The surface this binder covers is a strand of the target with three tyrosines in a row, plus a neighboring strand, the loops beside them and one face of a helix that offers both greasy and charged side chains. It belongs to a PqqD family protein from Methylomarinovum; PqqD proteins are best known for binding the precursor peptide of the cofactor PQQ. The binder is an antibody Fv, with one heavy and one light chain. Every complex and every binding outcome described here is computed by modeling, not measured in a lab.

Target, PqqD family protein: MNRQQRYHIPDYVLFQQLENETVLLNLEDGYYYGLDDLGTRIWQMLKQGDSLGECLEWILENYEVSPEQAEKDLEALIRHMTEKGLIEPAGS

Starting binder, heavy and light variable domains: VH: QVKLVESGGGVVQPGRSLRLSCEASGFTYNLNPMHWVRQAPGKGLEWVAVITFVGEKKYYADSVKGRFTISRDNSKNTVFMQMDSLRAEDTAVYYCHRIDYYFLRTFYYWGQGTLVTVSS VL: DIQMTQSPSTLSASVGDRVTITCRASQSIIDDLAWYQQKAGKAPKLLIYKGTSLESGVPSRFSGSGSETDFTLTISSLQPDDVATYYCQQHRSKSLTFGQGTKVEIK

Residues are counted sequentially along each chain, not by an antibody numbering scheme. In the starting model, the heavy chain covers the tyrosine strand, target residues Tyr31 to Tyr33. Its third loop (CDR-H3) runs on to target Gly34, Leu35 and Asp36 and to the helix at Ala76, Leu77 and His80. The light chain sits over Glu83 and Lys84, near the end of that helix. This design is the first incumbent, and each round tests mutations on the incumbent of the moment.

## Heavy Asn32 to tryptophan

Can a large aromatic ring replace a small polar side chain in the first heavy loop, CDR-H1? This round puts tryptophan in place of heavy Asn32, whose side chain hydrogen-bonds to the backbone of target Tyr32. Predicted binding is greatly reduced, and the incumbent stays. The model no longer settles on a reliable placement, so there are no new contacts to read. Probably tryptophan is too bulky here and cannot replace asparagine's polar contact.

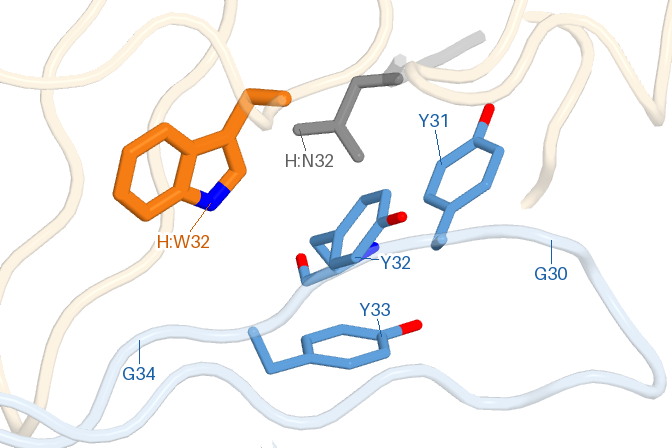
Tryptophan in place of heavy Asn32 near target Gly30 to Gly34, with the old side chain gray, the new one orange and the target's residues blue. These views use one predicted model apiece and draw its polar contacts as dashes; some don't hold up in repeat predictions, and the text doesn't count them.

## Heavy Pro33, Tyr101 and Tyr102 together

How much do three neighboring contact residues matter? Alanine replaces heavy Pro33, which packs against target Gly30 and Tyr31. In CDR-H3, aspartate replaces Tyr101, which packs on target Tyr31, Tyr33 and Lys84 and pairs backbone to backbone with Gly34, and leucine replaces Tyr102, which lies against Gly34, Leu35 and Asp36. Predicted affinity drops sharply, the binding pose is lost, and the incumbent is kept. Losing two aromatic rings is a likely factor, but the three mutations cannot be separated.

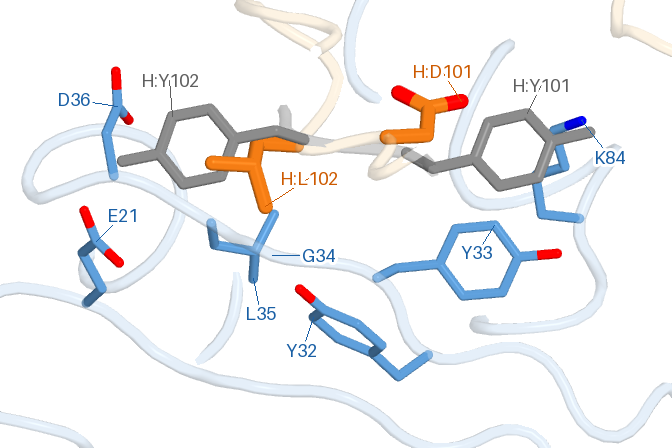
Aspartate and leucine in place of heavy Tyr101 and Tyr102, with target Glu21, Tyr32, Tyr33, Gly34, Leu35, Asp36 and Lys84.

## Heavy Thr28 to asparagine

Does a longer polar side chain at the start of CDR-H1 make better use of target Glu21? Asparagine replaces heavy Thr28, which only grazes that glutamate. Predicted binding is essentially unchanged, so the incumbent remains. Asparagine does form a hydrogen bond with Glu21, and heavy Tyr29 now also packs on target Gly34. Since Tyr29 already hydrogen-bonds to Glu21, the extra polar contact may simply add little.

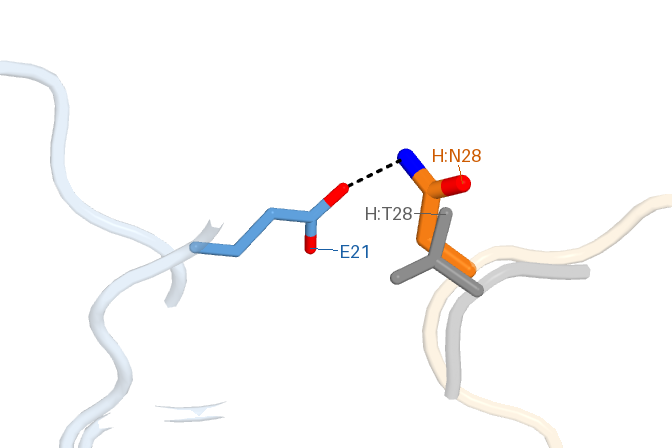
Asparagine in place of heavy Thr28, beside target Glu21.

## Heavy Ile99 with light Arg92 and Lys94

What if the light chain's third loop, CDR-L3, gives up positive charge? Histidine replaces light Arg92, whose side chain hydrogen-bonds to the backbone of target Glu83 but sits near the like-charged Lys84. Asparagine replaces light Lys94, which brushes target Glu28, and leucine replaces heavy Ile99, which makes slight contact with Tyr31. Predicted affinity barely moves, and the incumbent stays in place. His92 has no lasting target contact, Asn94 grazes Asp29 and Tyr31, and Leu99 behaves as isoleucine did. Perhaps losing arginine's hydrogen bond is offset by relief from the repulsion at Lys84.

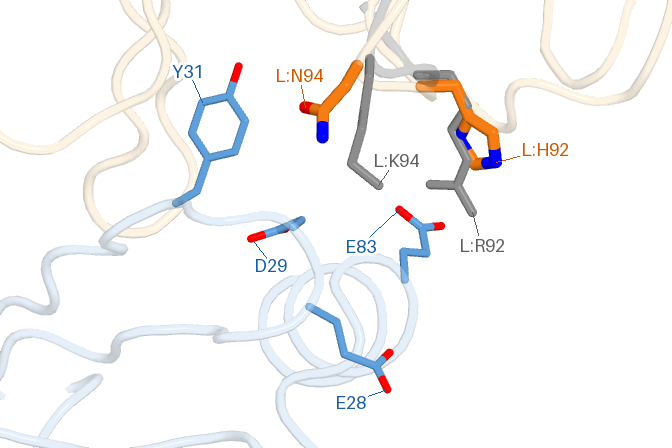
Histidine and asparagine in place of light Arg92 and Lys94, near target Glu28, Asp29, Tyr31 and Glu83.

## Heavy Tyr101 to asparagine

Can heavy Tyr101 be replaced by a smaller, uncharged polar residue? Asparagine takes its place, tested alone against the tyrosine's packing on target Tyr31, Tyr33 and Lys84. The mutation is expected to hurt badly, and the incumbent holds. No dependable pose emerges. Asparagine has no aromatic ring to lay against the target's tyrosines, which is a likely cause of the loss.

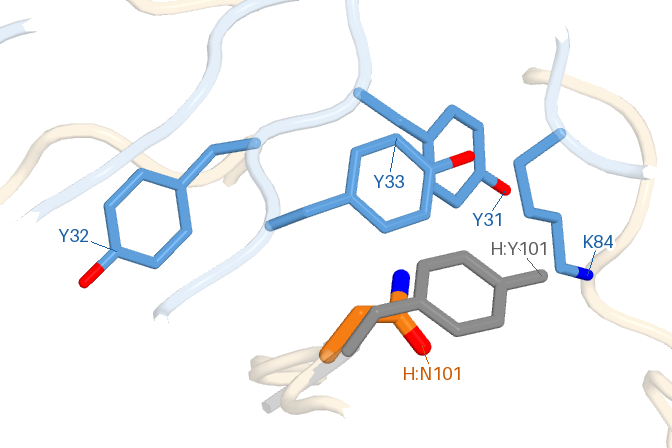
Asparagine in place of heavy Tyr101, with target Tyr31, Tyr32, Tyr33 and Lys84.

## Heavy His35 and Leu104 with light Asp32

Do a smaller residue in CDR-H1, a ring over the helix and a greasy light-chain residue work together? Serine replaces heavy His35, which lightly touches target Tyr31. Phenylalanine replaces heavy Leu104, which packs on Ala76, Leu77 and His80. Leucine replaces light Asp32, which forms a salt bridge with Lys84. Predicted binding falls steeply, with no trustworthy placement, and the incumbent survives. Leucine cannot pair with the lysine's charge, which may contribute, though the round does not isolate it.

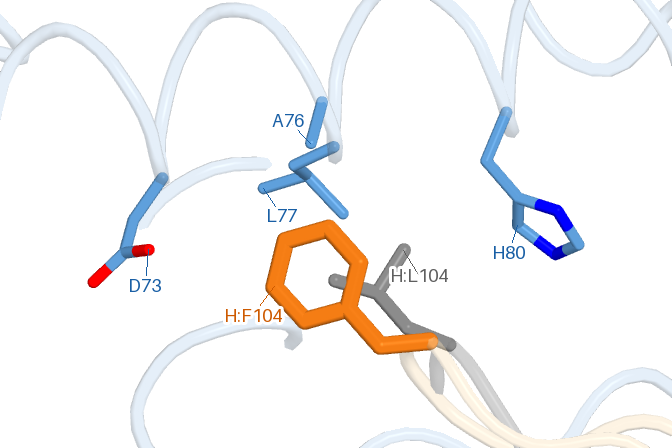
Phenylalanine in place of heavy Leu104, with target Asp73, Ala76, Leu77 and His80.

## Heavy Leu31, Asn32 and His35 together

Would CDR-H1 gain from more hydrophobic and aromatic surface? Isoleucine replaces heavy Leu31, which packs on target Tyr32; phenylalanine replaces Asn32, with its hydrogen bond to the Tyr32 backbone; and tyrosine replaces His35, at the margin of Tyr31. The outcome is a large predicted loss, and the incumbent is retained. The modeled interface does not hold together. Phenylalanine cannot make asparagine's hydrogen bond, a plausible part of the problem.

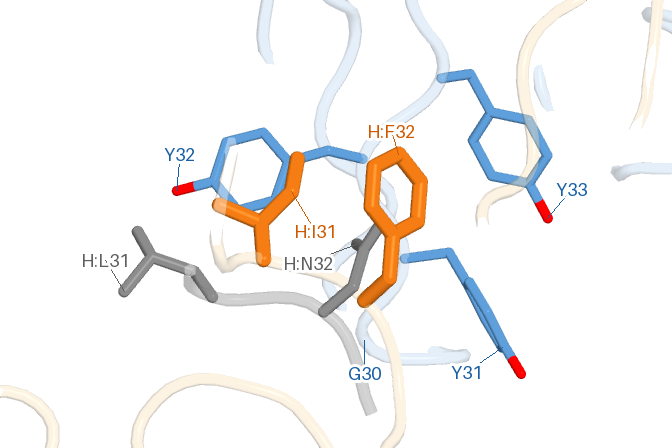
Isoleucine and phenylalanine in place of heavy Leu31 and Asn32, laid onto the earlier design's pose near target Gly30 to Tyr33.

## Light Ile30 to tyrosine

What suits target Glu83 better, an aliphatic side chain or an aromatic one with a polar group? Tyrosine replaces light Ile30, a residue of CDR-L1 that packs on that glutamate. Predicted binding is improved, and light Tyr30 is carried forward in a new incumbent. The listed contact is still packing on Glu83. Tyrosine's larger, partly polar surface may simply suit a charged neighbor better.

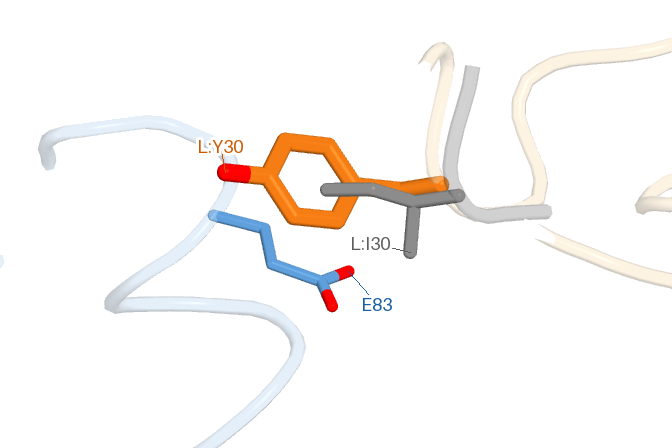
Tyrosine in place of light Ile30, against target Glu83.

## Heavy Thr28 and Tyr102 with light Asp32

Can a larger ring in CDR-H3 combine with changes at two polar positions? Isoleucine replaces heavy Thr28, at the edge of target Glu21. Tryptophan replaces heavy Tyr102, which packs on Gly34, Leu35 and Asp36. Threonine replaces light Asp32, the salt-bridge partner of Lys84. Predicted affinity decreases greatly, no reliable pose remains, and the incumbent is unchanged. Threonine carries no charge to offer Lys84, but any of the three could be responsible.

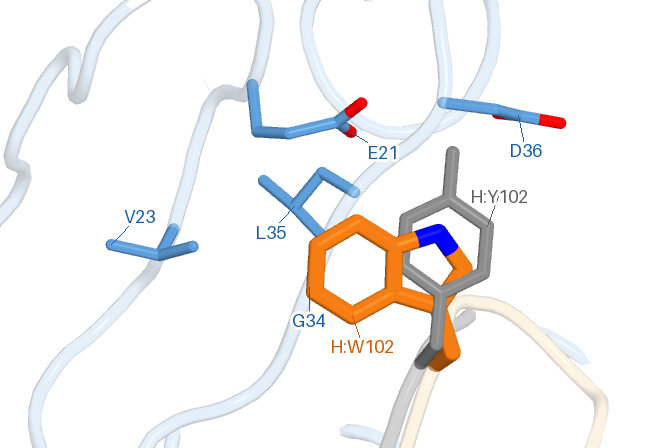
Tryptophan in place of heavy Tyr102, with target Glu21, Val23, Gly34, Leu35 and Asp36.

## Heavy Asn32 to phenylalanine

How does phenylalanine at heavy position 32 behave without other mutations around it? It replaces the asparagine whose side chain hydrogen-bonds to the backbone of target Tyr32. Predicted binding is again far weaker, and the incumbent stays. The complex loses its defined arrangement. With this mutation tested alone, the likely reading is that a bulky, nonpolar ring does not suit a spot served by a small polar group.

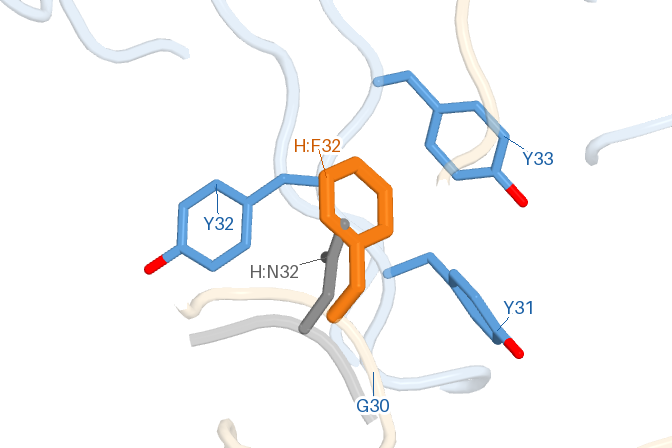
Phenylalanine alone in place of heavy Asn32, laid onto the earlier design's pose near target Gly30 to Tyr33.

## Heavy Gly55 to lysine

Does a positive charge in the second heavy loop, CDR-H2, find anything to do? Lysine replaces heavy Gly55, which has no steady contact with the target. Predicted affinity is about the same, and the incumbent is kept. Lys55 makes no steady contact either, which fits the lack of effect.

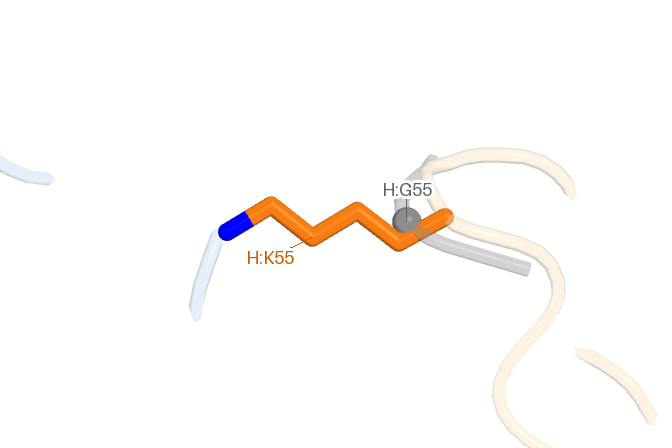
Lysine in place of heavy Gly55, where no target residue is close enough to be drawn.

## Heavy Thr52 and Phe103 with light His91

Can CDR-H3 give up a large ring while nearby loops change too? Glycine replaces heavy Phe103, which packs on target Asp36, Gly39 and Leu77, and whose backbone hydrogen-bonds with Gly34 and His80. Isoleucine replaces heavy Thr52, which skims Asp29 and Gly30, and tyrosine replaces light His91, which has no steady contact. Predicted binding is improved, and all three mutations join the incumbent. Gly103 keeps the backbone hydrogen bonds but not the packing. Ile52 and heavy Val54 now pack on Gly30, and light Tyr91 just reaches Lys84. The added nonpolar contact at Gly30 may help, but credit cannot be assigned to one mutation.

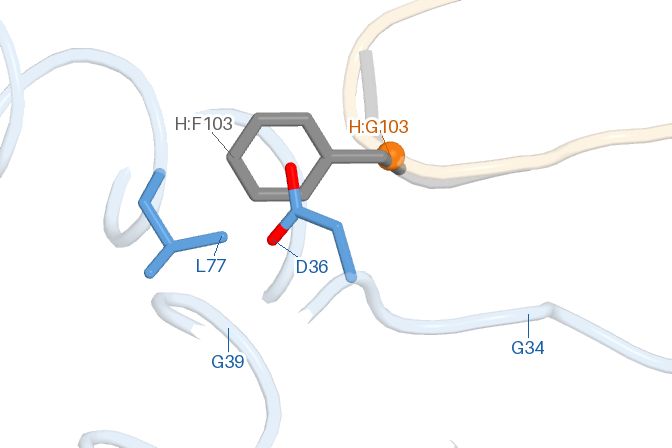
Glycine in place of heavy Phe103, with target Gly34, Asp36, Gly39 and Leu77.

## Heavy Asn32 with light Asp31 and Asp32

Can arginine succeed at heavy position 32 while the light chain sheds negative charge? Arginine replaces heavy Asn32, which in the incumbent both packs on target Tyr32 and hydrogen-bonds to its backbone. Serine replaces light Asp31, which sits near the like-charged Glu83, and glycine replaces light Asp32, the partner of Lys84. Together they are expected to hurt severely, so the incumbent stands. The model finds no convincing pose. Arginine is polar but much larger than asparagine, and the Lys84 salt bridge is also removed; either may matter.

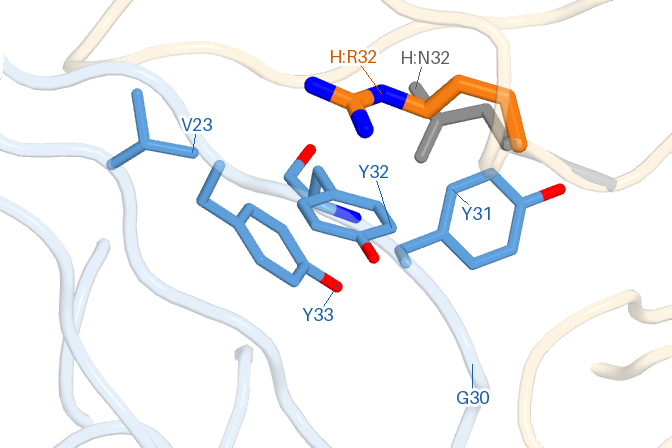
Arginine in place of heavy Asn32, laid onto the earlier design's pose near target Val23 and Gly30 to Tyr33.

## Heavy Leu31, Gly103 and Tyr108, first combination

What happens when a ring returns to position 103 alongside two other changes? Tyrosine replaces heavy Gly103, which contributes backbone hydrogen bonds to target Gly34 and His80. Aspartate replaces heavy Leu31, which packs on Tyr32, and histidine replaces heavy Tyr108, which has no steady contact. Predicted binding is reduced, plainly though not drastically, and the incumbent remains. Tyr103 keeps the backbone bonds and packs on Asp36, Gly39 and Leu77, while Asp31 still packs on Tyr32. Light Arg92 again sits near Lys84, an unfavorable pairing of like charges. The contacts do not otherwise explain the decline.

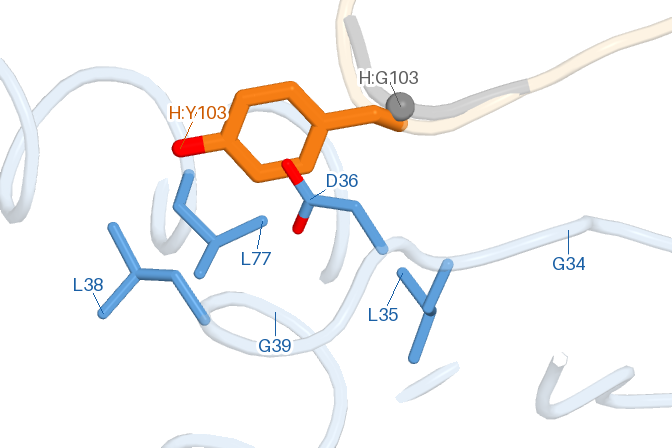
Tyrosine in place of heavy Gly103, with target Gly34, Leu35, Asp36, Leu38, Gly39 and Leu77.

## Heavy Leu31, Gly55 and Tyr108, second combination

How does aspartate at heavy position 31 fare in different company? It again replaces Leu31, which packs on target Tyr32. Lysine replaces Gly55 and leucine replaces Tyr108, neither of which has a steady contact. This time predicted affinity increases, and all three mutations enter the incumbent. Asp31 still packs on Tyr32, Lys55 lightly touches Leu27, and Leu108 stays clear of the target. Light Arg92 is near Lys84 here as well. These small contact changes do not account for the gain, and the round does not show which mutation brings it.

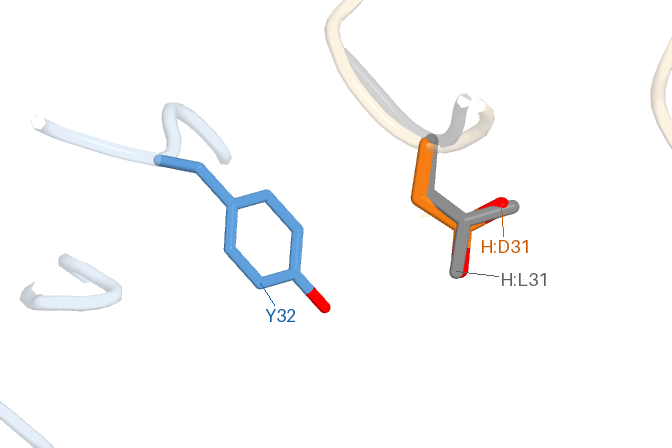
Aspartate in place of heavy Leu31, beside target Tyr32.

## Heavy Asn32 and Pro33 with light Asp31

Can two small or aliphatic residues rebuild the middle of CDR-H1? Isoleucine replaces heavy Asn32, which packs on and hydrogen-bonds to target Tyr32. Alanine replaces heavy Pro33, which packs on Gly30 and Tyr31, and asparagine replaces light Asp31, close to Glu83. Predicted binding collapses, with no settled pose, and the incumbent is retained. Isoleucine cannot supply asparagine's hydrogen bond, a likely contributor among three untangled changes.

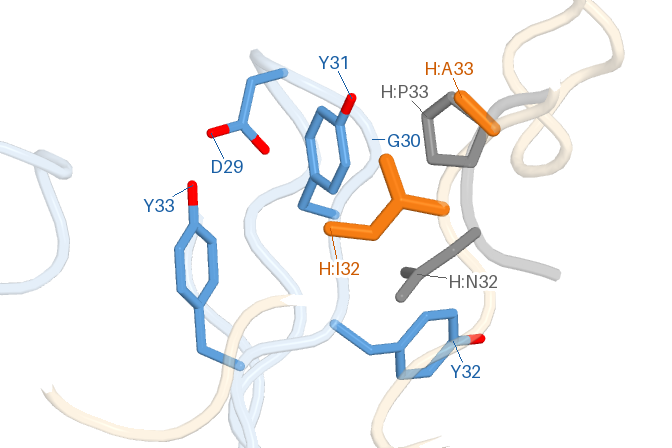
Isoleucine and alanine in place of heavy Asn32 and Pro33, laid onto the earlier design's pose near target Asp29 to Tyr33.

## Heavy Pro33 to valine

Is proline itself needed at heavy position 33, or will another compact nonpolar residue do? Valine replaces it, facing the same target residues, Gly30 and Tyr31. Predicted binding is level with the incumbent, which therefore keeps its proline. Val33 preserves the packing, while contacts around it trade places. Thr28 packs on Glu21, Asn32 shifts its hydrogen bond to the Gly30 backbone, and His35 hydrogen-bonds to Tyr31. In exchange, Asp31 loses its packing on Tyr32, Asn32 its bond to the Tyr32 backbone, and Val54 its contact with Leu25. Gains and losses probably roughly cancel.

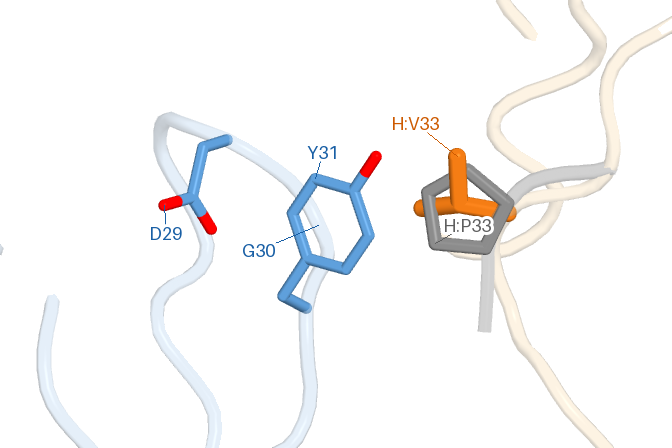
Valine in place of heavy Pro33, with target Asp29, Gly30 and Tyr31.

## The design that comes out on top

The overall best is the incumbent formed when Asp31, Lys55 and Leu108 joined the heavy chain. It also carries heavy Ile52 and Gly103 and light Tyr30 and Tyr91. Its predicted binding is far better than the starting design's, and its modeled interface is well defined.

Final binder, heavy and light variable domains: VH: QVKLVESGGGVVQPGRSLRLSCEASGFTYNDNPMHWVRQAPGKGLEWVAVIIFVKEKKYYADSVKGRFTISRDNSKNTVFMQMDSLRAEDTAVYYCHRIDYYGLRTFLYWGQGTLVTVSS VL: DIQMTQSPSTLSASVGDRVTITCRASQSIYDDLAWYQQKAGKAPKLLIYKGTSLESGVPSRFSGSGSETDFTLTISSLQPDDVATYYCQQYRSKSLTFGQGTKVEIK

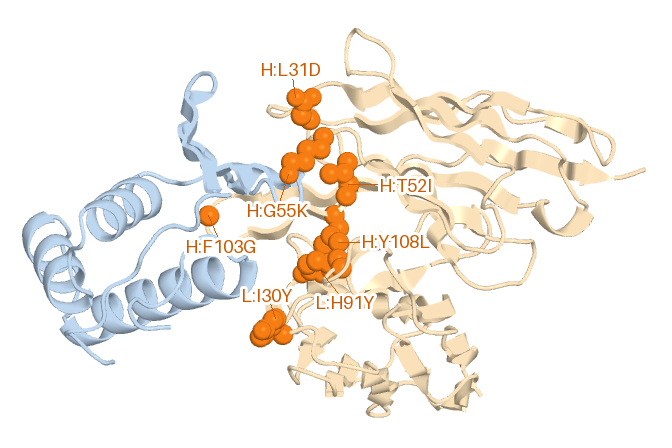
The whole final complex, with the target pale blue, the binder pale orange and the side chains that differ from the start shown as orange spheres.

## What this target wants from a binder

The predictions favor a heavy chain that meets the target's tyrosine strand with a few exact residues. Position 32 wants asparagine: tryptophan and phenylalanine each fail alone, and arginine and isoleucine fail in company, so bulky replacements are best avoided. Position 101 wants tyrosine, since asparagine alone is enough to ruin the prediction. Position 33 accepts proline or valine against target Gly30 and Tyr31; alanine appears only in failed combinations.

Heavy Tyr102 and Leu104 are worth keeping over target Gly34 to Asp36 and the helix, though their replacements were never tested alone. Position 103 seems to need its backbone hydrogen bonds more than a large side chain, but that too rests on combined mutations. Aspartate is workable at position 31, depending on its companions.

On the light chain, tyrosine at position 30 is the clearest single gain, set against target Glu83. Keeping Asp32 opposite Lys84 is prudent, because every round that removes that negative charge does badly, always alongside other changes. Positions 28 and 55 on the heavy chain tolerate single polar or charged substitutions with little predicted effect, so a new contact at the rim is no guarantee of tighter predicted binding.